Edits to a Minibinder for V-type Proton ATPase Subunit E

The target is V-type proton ATPase subunit E from Mesangiospermae, in a sequence that may be one domain of it.

Target sequence: MMNDGDVARQLKQMTDFIRQEAVEKAAEIEAAAAEEFQIEKLQLVEAEKKRIRLEFERNEKQGDIKKKIEYSKQLNASRLEVLQAQDDLAMSMLEAAGKELLYITRDHHVYKNLLRIFIVQSLLRLKEPSCDSALQEGGSSGGVVLASRDGKIVCENTLDARLEVVFRKKLPEIRRSLLGQVAA

Starting binder sequence: PPDPDDDGEGGRERRARRLLREIIDEVLHDPDAFYIKAKDDESAERAMRRAREDGADEHLRPYRRP

This is the structural model for those sequences.
């Protein structure tokens, strides 16, 4: 027969057992929660690392492409500036030649002699009788214009026309000698 | 005067002046330094045939672009 002391001891053992079991269960829950937290933390960190790495690689590629495009644009702009300057220099020479021709034709004796020469050249090229050709003085710097009898063929032997022919013929040499022509 | 072998500003100016004088001389004296223009296609063809016979076809300008 149990006495009051035996009952009290047995109840204390049961409460101590329940308390100890609750402490162990709480520790298991805390350990499981901590482990789950570390797993989620690592997954989040690795996902974020991967995202940053991909973004960095994309930005690096875009940066390289942008640099290549910008370099190409600057090179093309420089080439265009050089071409424009070459064109300006060529036009400057054409203008200077025109002014010099105007100055030369101020001498009436020189000019009349040139007209005679140009008339002969034009008649030889047209291969028509001189009395049947229409002759006219022309051009801003002077010269002659001859037309065939039917007016369908015109020989424009003016200083302006001659300058155009000669300048076109000389343009490759001008480019090579003054502008540093790139080898063909 | 500048060194003639120098490609500097002096050398470029000298070459430009030489080329300008050559252009002027050819404009004044080259017997082939002009074009023949034709007002229709038949006349252009006739002028081109004539120029080929004389070796001067690059000096022709048709009245109309072919």
């Amino acid at each position: 027969m149990m006495n009051d002391g035996d009952v009290a001891r047995q109840l204390k053992q049961m409460t101590d057992f329940i308390r100890q079991e609750a402490v162990e269960k709480a520790a298991e829950i805390e350990a499981a929660a901590a482990e789950e937290f570390q797993i989620e933390k690592l997954q989040l960190v690795e996902a974020e690392k991967k995202r940053i790495r991909l973004e960095f690689e994309r930005n690096e590629k875009q940066g390289d492409i942008k640099k290549k495009i910008e370099y190409s644009k600057q090179l093309n702009a420089s080439r265009l500036e050089v071409l424009q300057a070459q064109d300006d220099l060529a036009m400057s020479m054409l203008e200077a030649a025109g002014k010099e021709l105007l100055y030369i034709t101020r001498d009436h004796h020189v000019y009349k002699n040139l007209l005679r020469i140009f008339i002969v050249q034009s008649l030889l090229r047209l291969k028509e009788p001189s009395c049947d050709s229409a002759l006219q003085e022309g051009g801003s710097s002077g010269g002659v214009v001859l037309a065939s009898r039917d007016g369908k063929i015109v020989c424009e032997n003016t200083l302006d026309a001659r300058l155009e022919v000669v300048f076109r013929k000389k343009l490759p040499e001008i480019r090579r000698s003054l502008l540093g022509q790139v080898a063909a | 005067p500048p060194d003639p072998d120098d490609d500097g500003e002096g050398g470029r100016e000298r070459r430009a002046r030489r080329l300008l004088r050559e252009i002027i001389d050819e404009v004044l004296h080259d017997p082939d330094a002009f074009y023949i223009k034709a007002k229709d296609d038949e006349s252009a063809e006739r002028a081109m045939r004539r120029a080929r016979e004389d070796g001067a076809d690059e000096h022709l300008r048709p009245y109309r672009r072919p």

Every structure and binding effect described here is computed, not measured at the bench.

Round one makes three edits, K37D+A38V+R46L. On the binder's first strand, K37 pairs its backbone with the target's V154 and forms a salt bridge with E156, while its neighbor A38 lightly meets K152 and I153. On the second helix, R46 forms a salt bridge with D150. What happens when both positive charges go? Result: the change is predicted to be neutral, and the parent sequence stays as it is. D37 keeps the backbone pairing but not the salt bridge, V38 still grazes K152, and L46 has no lasting contact. The lost charge pairs probably carry little net weight.

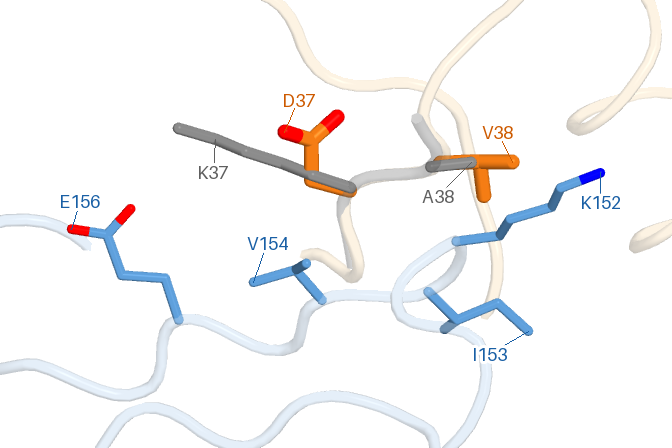
K37D and A38V (old side chains gray, new ones orange) near the target's K152, I153, V154 and E156 (blue). In every panel, a dashed line is a polar contact in that particular model; a bond that most other predictions lack is treated as absent in the text.

Next come L19Y+V27M+D30Q+A33Y. On the first helix, L19 lies against the target's E173, I174 and L178, and V27 sits among L101, R162, L163 and V166. In the loop that follows, D30 forms a salt bridge with K169, and A33 rests on R162. Is more bulk welcome here? Result: predicted affinity falls, so the parent sequence is kept. Y19 gains a hydrogen bond to S177 but leaves E173 and I174; M27 adds L159; Y33 reaches V165, V166 and K169. Q30 has no charge to offer K169, which may be part of the cost, though the four edits cannot be separated.

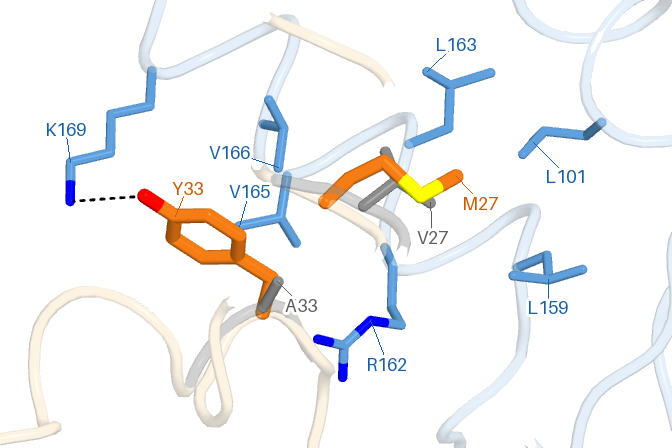
V27M and A33Y near the target's L101, L159, R162, L163, V165, V166 and K169.

K37D returns in the next round, now with H59N+L60I. K37 has the contacts already described. H59, in a loop near the end of the chain, lightly meets the target's R125 and V165, and L60 beside it touches nothing. Does the new company matter? Result: this set is predicted to be neutral, and nothing is carried forward. D37 again keeps its backbone bond to V154 but now sits near E156, a like charge. N59 shifts toward R168 and K169, and I60 remains idle. The binder's E26 and D30 lose salt bridges with K169 while E58 gains one, so the charges may roughly balance.

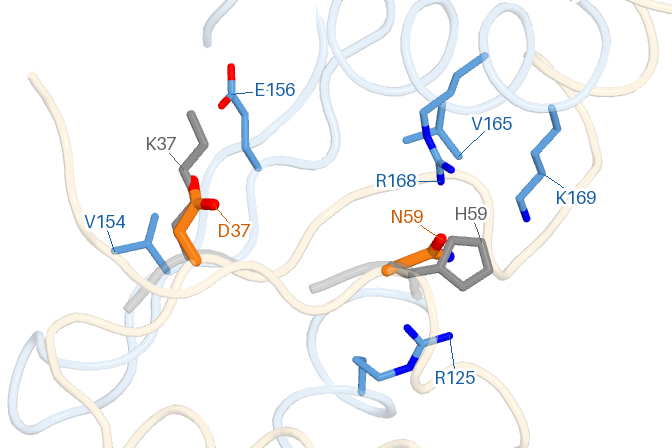
K37D and H59N near the target's R125, V154, E156, V165, R168 and K169.

What about I23M+A33M+Y35H+S43D? On the first helix, I23 lies against the target's V166 and K170. A33 rests on R162. Y35, on the first strand, pairs its backbone with E156 and covers V165. S43, on the second helix, sits against K152. Result: the combination is expected to reduce affinity, and the parent sequence stands. M23 adds F167, M33 adds V165 and V166, and H35 keeps its pairing, while D43 only grazes K152. Elsewhere D30 loses its salt bridge with K169, and F34 and I36 each lose a contact. More contacts at the edited sites do not explain a worse prediction, and no single edit can be blamed.

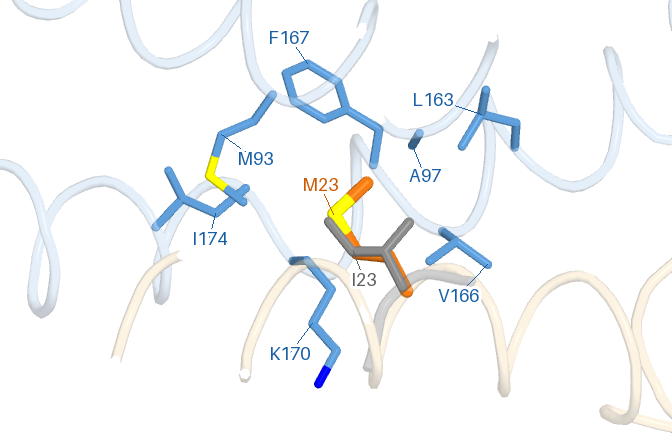
I23M near the target's M93, A97, L163, V166, F167, K170 and I174.

Now consider three polar positions, edited as D30L+R46Y+D54Y. D30 bridges to the target's K169, R46 to D150, and D54, on the second helix, to K127. Can greasier side chains replace charged ones? Result: predicted affinity falls, and these edits are dropped. L30 keeps only backbone hydrogen bonds, Y46 lies on I153, and Y54 rests against R125 and K127. The likely reason is that uncharged side chains cannot form the salt bridges that were lost, though the share of each edit is unknown.

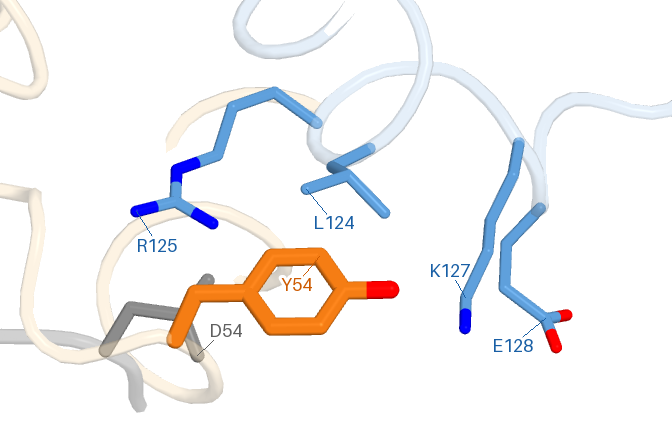
D54Y near the target's L124, R125, K127 and E128.

The next round reverses one charge and removes another: E22K+H29D+R61Q. On the first helix, E22 forms a salt bridge with the target's K170 but sits near E173, a like charge. H29, at that helix's end, lightly meets Q121 and R162. R61, on the second strand, sits near R168, another like charge. Which way should this go? Result: it is predicted to be neutral, and the parent sequence is unchanged. K22 simply trades partners, bridging to E173 and now crowding K170. D29 touches what H29 did, and Q61 grazes R168. With both charges close by, either sign at position 22 probably finds one friend and one foe.

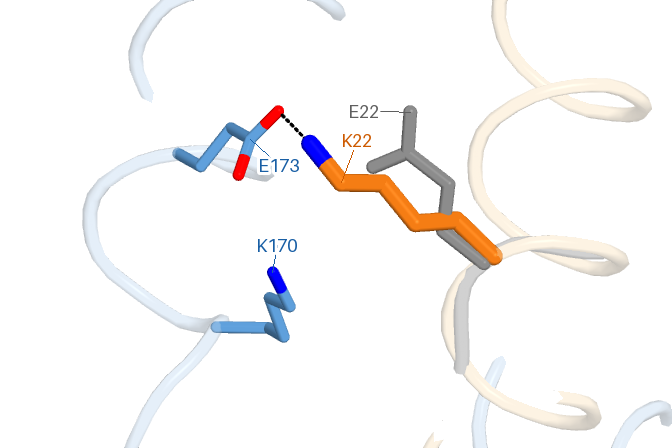
E22K near the target's K170 and E173.

Would proline be tolerated in the first helix? This round tries R12F+I23L+V27P+A38G. R12 lightly meets the target's L178, I23 lies on V166 and K170, V27 fills its place among L101, R162, L163 and V166, and A38 grazes K152 and I153. Result: the outcome is predicted to be neutral, with nothing kept. F12 settles on L178, L23 adds M93 and F167, and P27 and G38 keep the old contacts. Position 27 probably tolerates the swap because proline, like valine, is small and nonpolar.

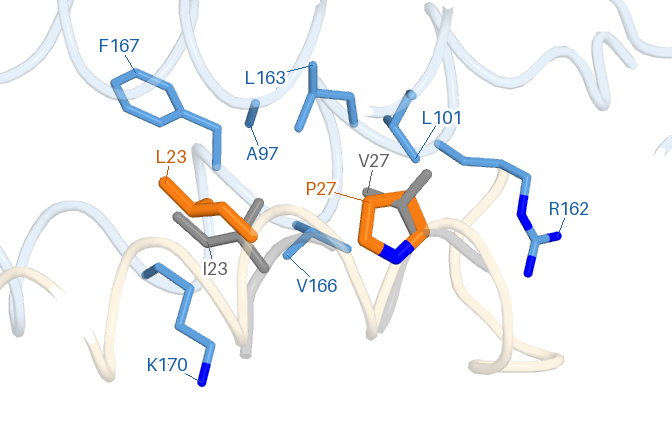
V27P and I23L near the target's A97, L101, R162, L163, V166, F167 and K170.

What if an acid enters the greasy face? The edits are L19E+A33E+D54Y+R61M. L19 lies on the target's E173, I174 and L178, A33 on R162, D54 bridges to K127, and R61 sits near R168. Result: the set is predicted to be strongly deleterious, and the parent sequence remains. The model no longer places the binder reliably, so no new contacts can be described. A negative charge at position 19, beside E173 and nonpolar neighbors, is a plausible cause, but the round does not isolate it.

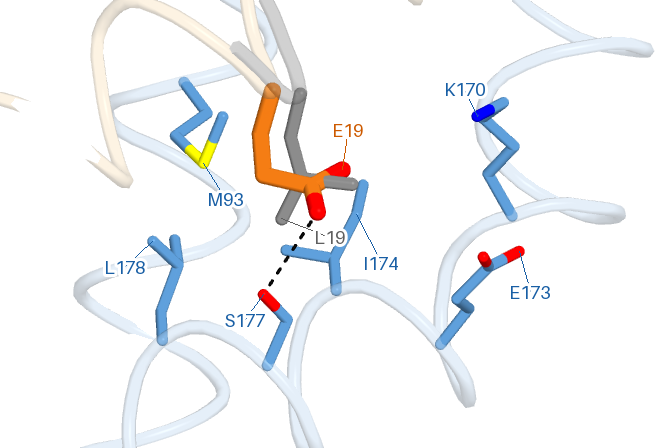
L19E near the target's M93, K170, E173, I174, S177 and L178.

Then come P31N+A38W+A47W. P31, in the loop after the first helix, rests on the target's Q121. A38 grazes K152 and I153, and A47, on the second helix, grazes I153. Can two large aromatics find more to hold? Result: they are predicted to be neutral, and the parent sequence is retained. N31 forms a hydrogen bond with Q121, and both tryptophans lie on I153. One isoleucine probably offers too little nonpolar surface to reward so much bulk.

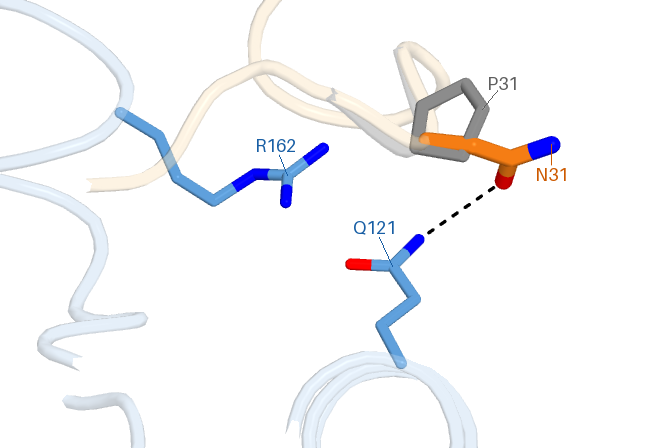
P31N near the target's Q121 and R162.

K37D appears once more, this time with D32N+E58V. D32, in the loop before the first strand, bridges to the target's R125; K37 has its backbone pairing and its bridge to E156; E58 touches nothing. Does this company change the answer? Result: predicted affinity rises, so all three edits join the parent sequence. N32 holds R125 by a hydrogen bond, D37 keeps the backbone bond to V154, and V58 still touches nothing. Y35 also reaches A161 and E164, and H59 reaches V165. K37D came out neutral in two earlier sets, so D32N or E58V may matter more, but the contacts do not settle it.

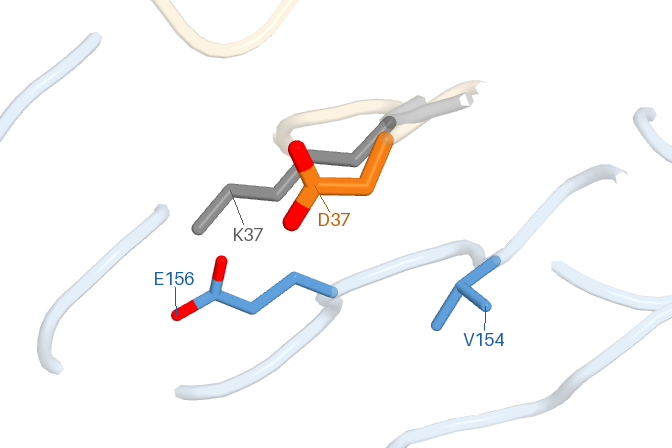
K37D near the target's V154 and E156.

From this new parent, the edits are E26L+A38V+K39A+D57E. On the first helix, E26 lies on the target's V166 and bridges to K169 and K170. A38 grazes K152. K39, just after the strand, pairs its backbone with K152 and rests on it. D57, in a loop, has no contact. Is giving up two salt bridges affordable? Result: the round is predicted to be beneficial, and all four edits are carried forward. L26 stays on V166, V38 still grazes K152, A39 keeps both contacts, and E57 bridges to K169. Removing K39's charge from beside K152 probably eases a repulsion, though the gain belongs to the set.

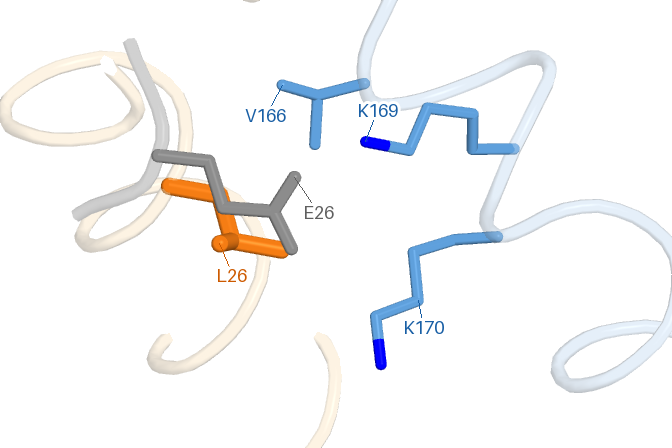
E26L near the target's V166, K169 and K170.

Can the interface take finer trimming? The edits are I24V+A47V+R65P. I24, on the first helix, rests on the target's E100, A47 grazes I153, and R65, near the chain's end, touches nothing. Result: the effect is predicted to be neutral, and the parent sequence holds. V24 touches A97 and E100, V47 settles on I153, and P65 is idle. Valine is only slightly smaller than isoleucine, which probably explains why position 24 accepts it.

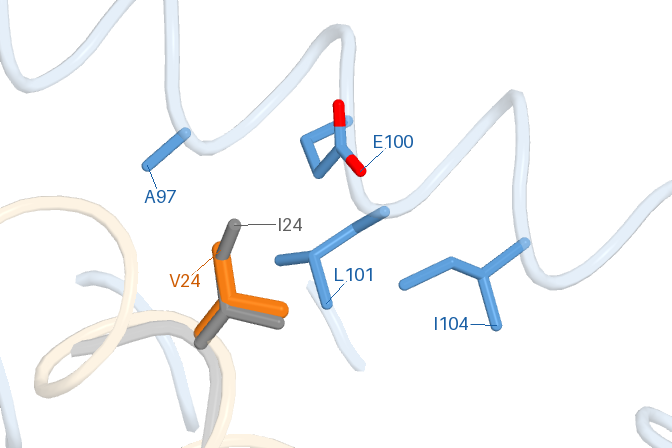
I24V near the target's A97, E100, L101 and I104.

The next set is P4A+L20I+E57T+Y63Q. P4, in the leading loop, touches nothing. L20, on the first helix, lies on the target's A96 and A97, E57 bridges to K169, and Y63, near the end, rests on V154. Will losing the new E57 bridge hurt? Result: no clear change in affinity is predicted, and the parent sequence stays. A4 is idle, I20 touches M93 and A97, T57 loses K169, and Q63 forms hydrogen bonds to the backbone of G151 and K152. Those bonds may offset the lost bridge.

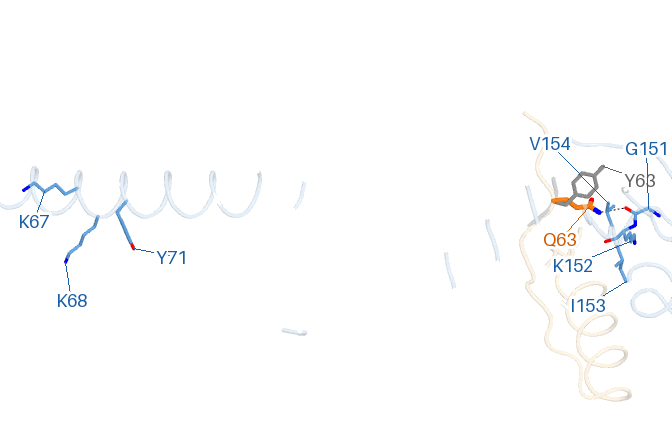
Y63Q near the target's K67, K68, Y71, G151, K152, I153 and V154.

What do L19D+I23P+P62I+R65K do? In the current parent, L19 lies on the target's M93, E173, I174 and L178, and I23 on M93, V166, F167 and K170. P62, on the second strand, and R65 touch nothing. Result: predicted affinity falls sharply, and the parent sequence is kept. The binder moves to a different placement, where D19, P23 and I62 have no contact and K65 rests on L102. An acid and a helix-disrupting proline on the nonpolar face are the likely culprits, but they were changed together.

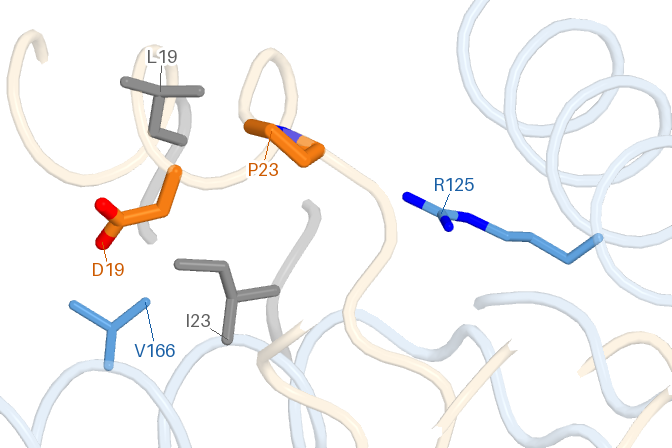
I23P and L19D, with the old binder laid onto the new pose, near the target's R125 and V166.

Finally, A47V+L60I+R65P. A47 grazes the target's I153, while L60 and R65 touch nothing. Is there anything to gain at the edges? Result: the set is predicted to be neutral, and the parent sequence is unchanged. V47 rests on I153, but the binder's R46 lets go of it; I60 and P65 stay idle. The small nonpolar gain is probably cancelled by that loss.

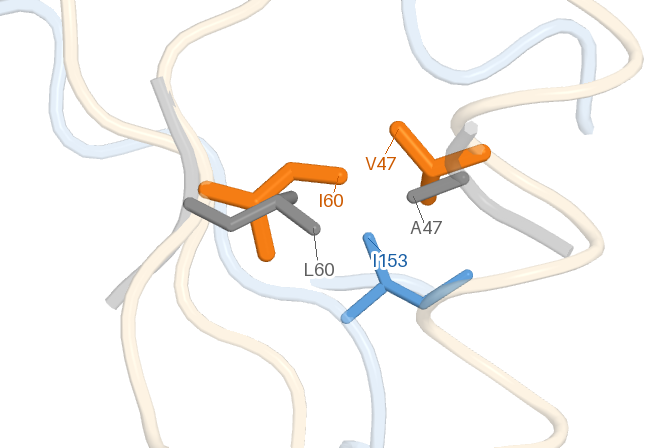
A47V and L60I near the target's I153.

The overall best is therefore the starting design plus E26L, D32N, K37D, A38V, K39A, D57E and E58V, with a large predicted improvement over the start.

Final binder sequence: PPDPDDDGEGGRERRARRLLREIIDLVLHDPNAFYIDVADDESAERAMRRAREDGAEVHLRPYRRP

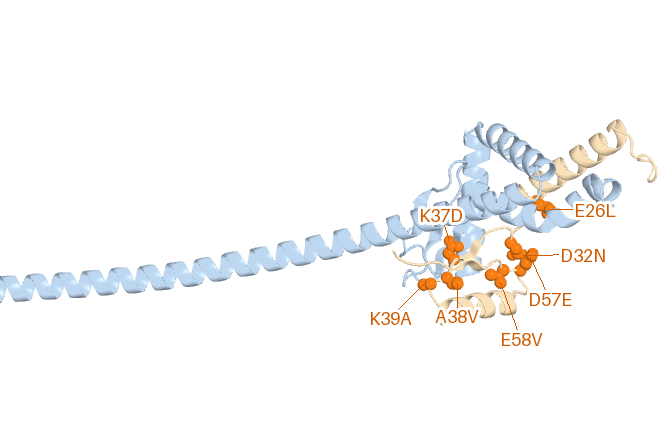
The whole final complex, target pale blue and binder pale orange, with side chains that differ from the start as orange spheres.

So what does this target want from a binder? The predictions favor a first helix with a nonpolar face: L19, L20, I23, I24, V27 and L28 against the target's M93, A96, A97, L101, V166 and L178. Positions 20 and 24 accept similar nonpolar side chains, and 23 accepts leucine. Acids at 19 are best avoided, as both sets containing one did far worse; proline at 23 is also suspect. Position 26 can be leucine, over V166.

Around the target's basic residues, the predictions favor keeping D30 for K169 and D54 for R125 and K127, since every set replacing either did worse, always alongside other edits. N32 suits R125. E57 can reach K169 but seems dispensable. Small A33 looks safest, since tyrosine, methionine and glutamate there all came in losing sets.

On the strand, backbone pairing of positions 35, 37 and 39 with E156, V154 and K152 seems to matter more than side-chain charge at 37. Bulk at 38 or 47 brings no predicted gain.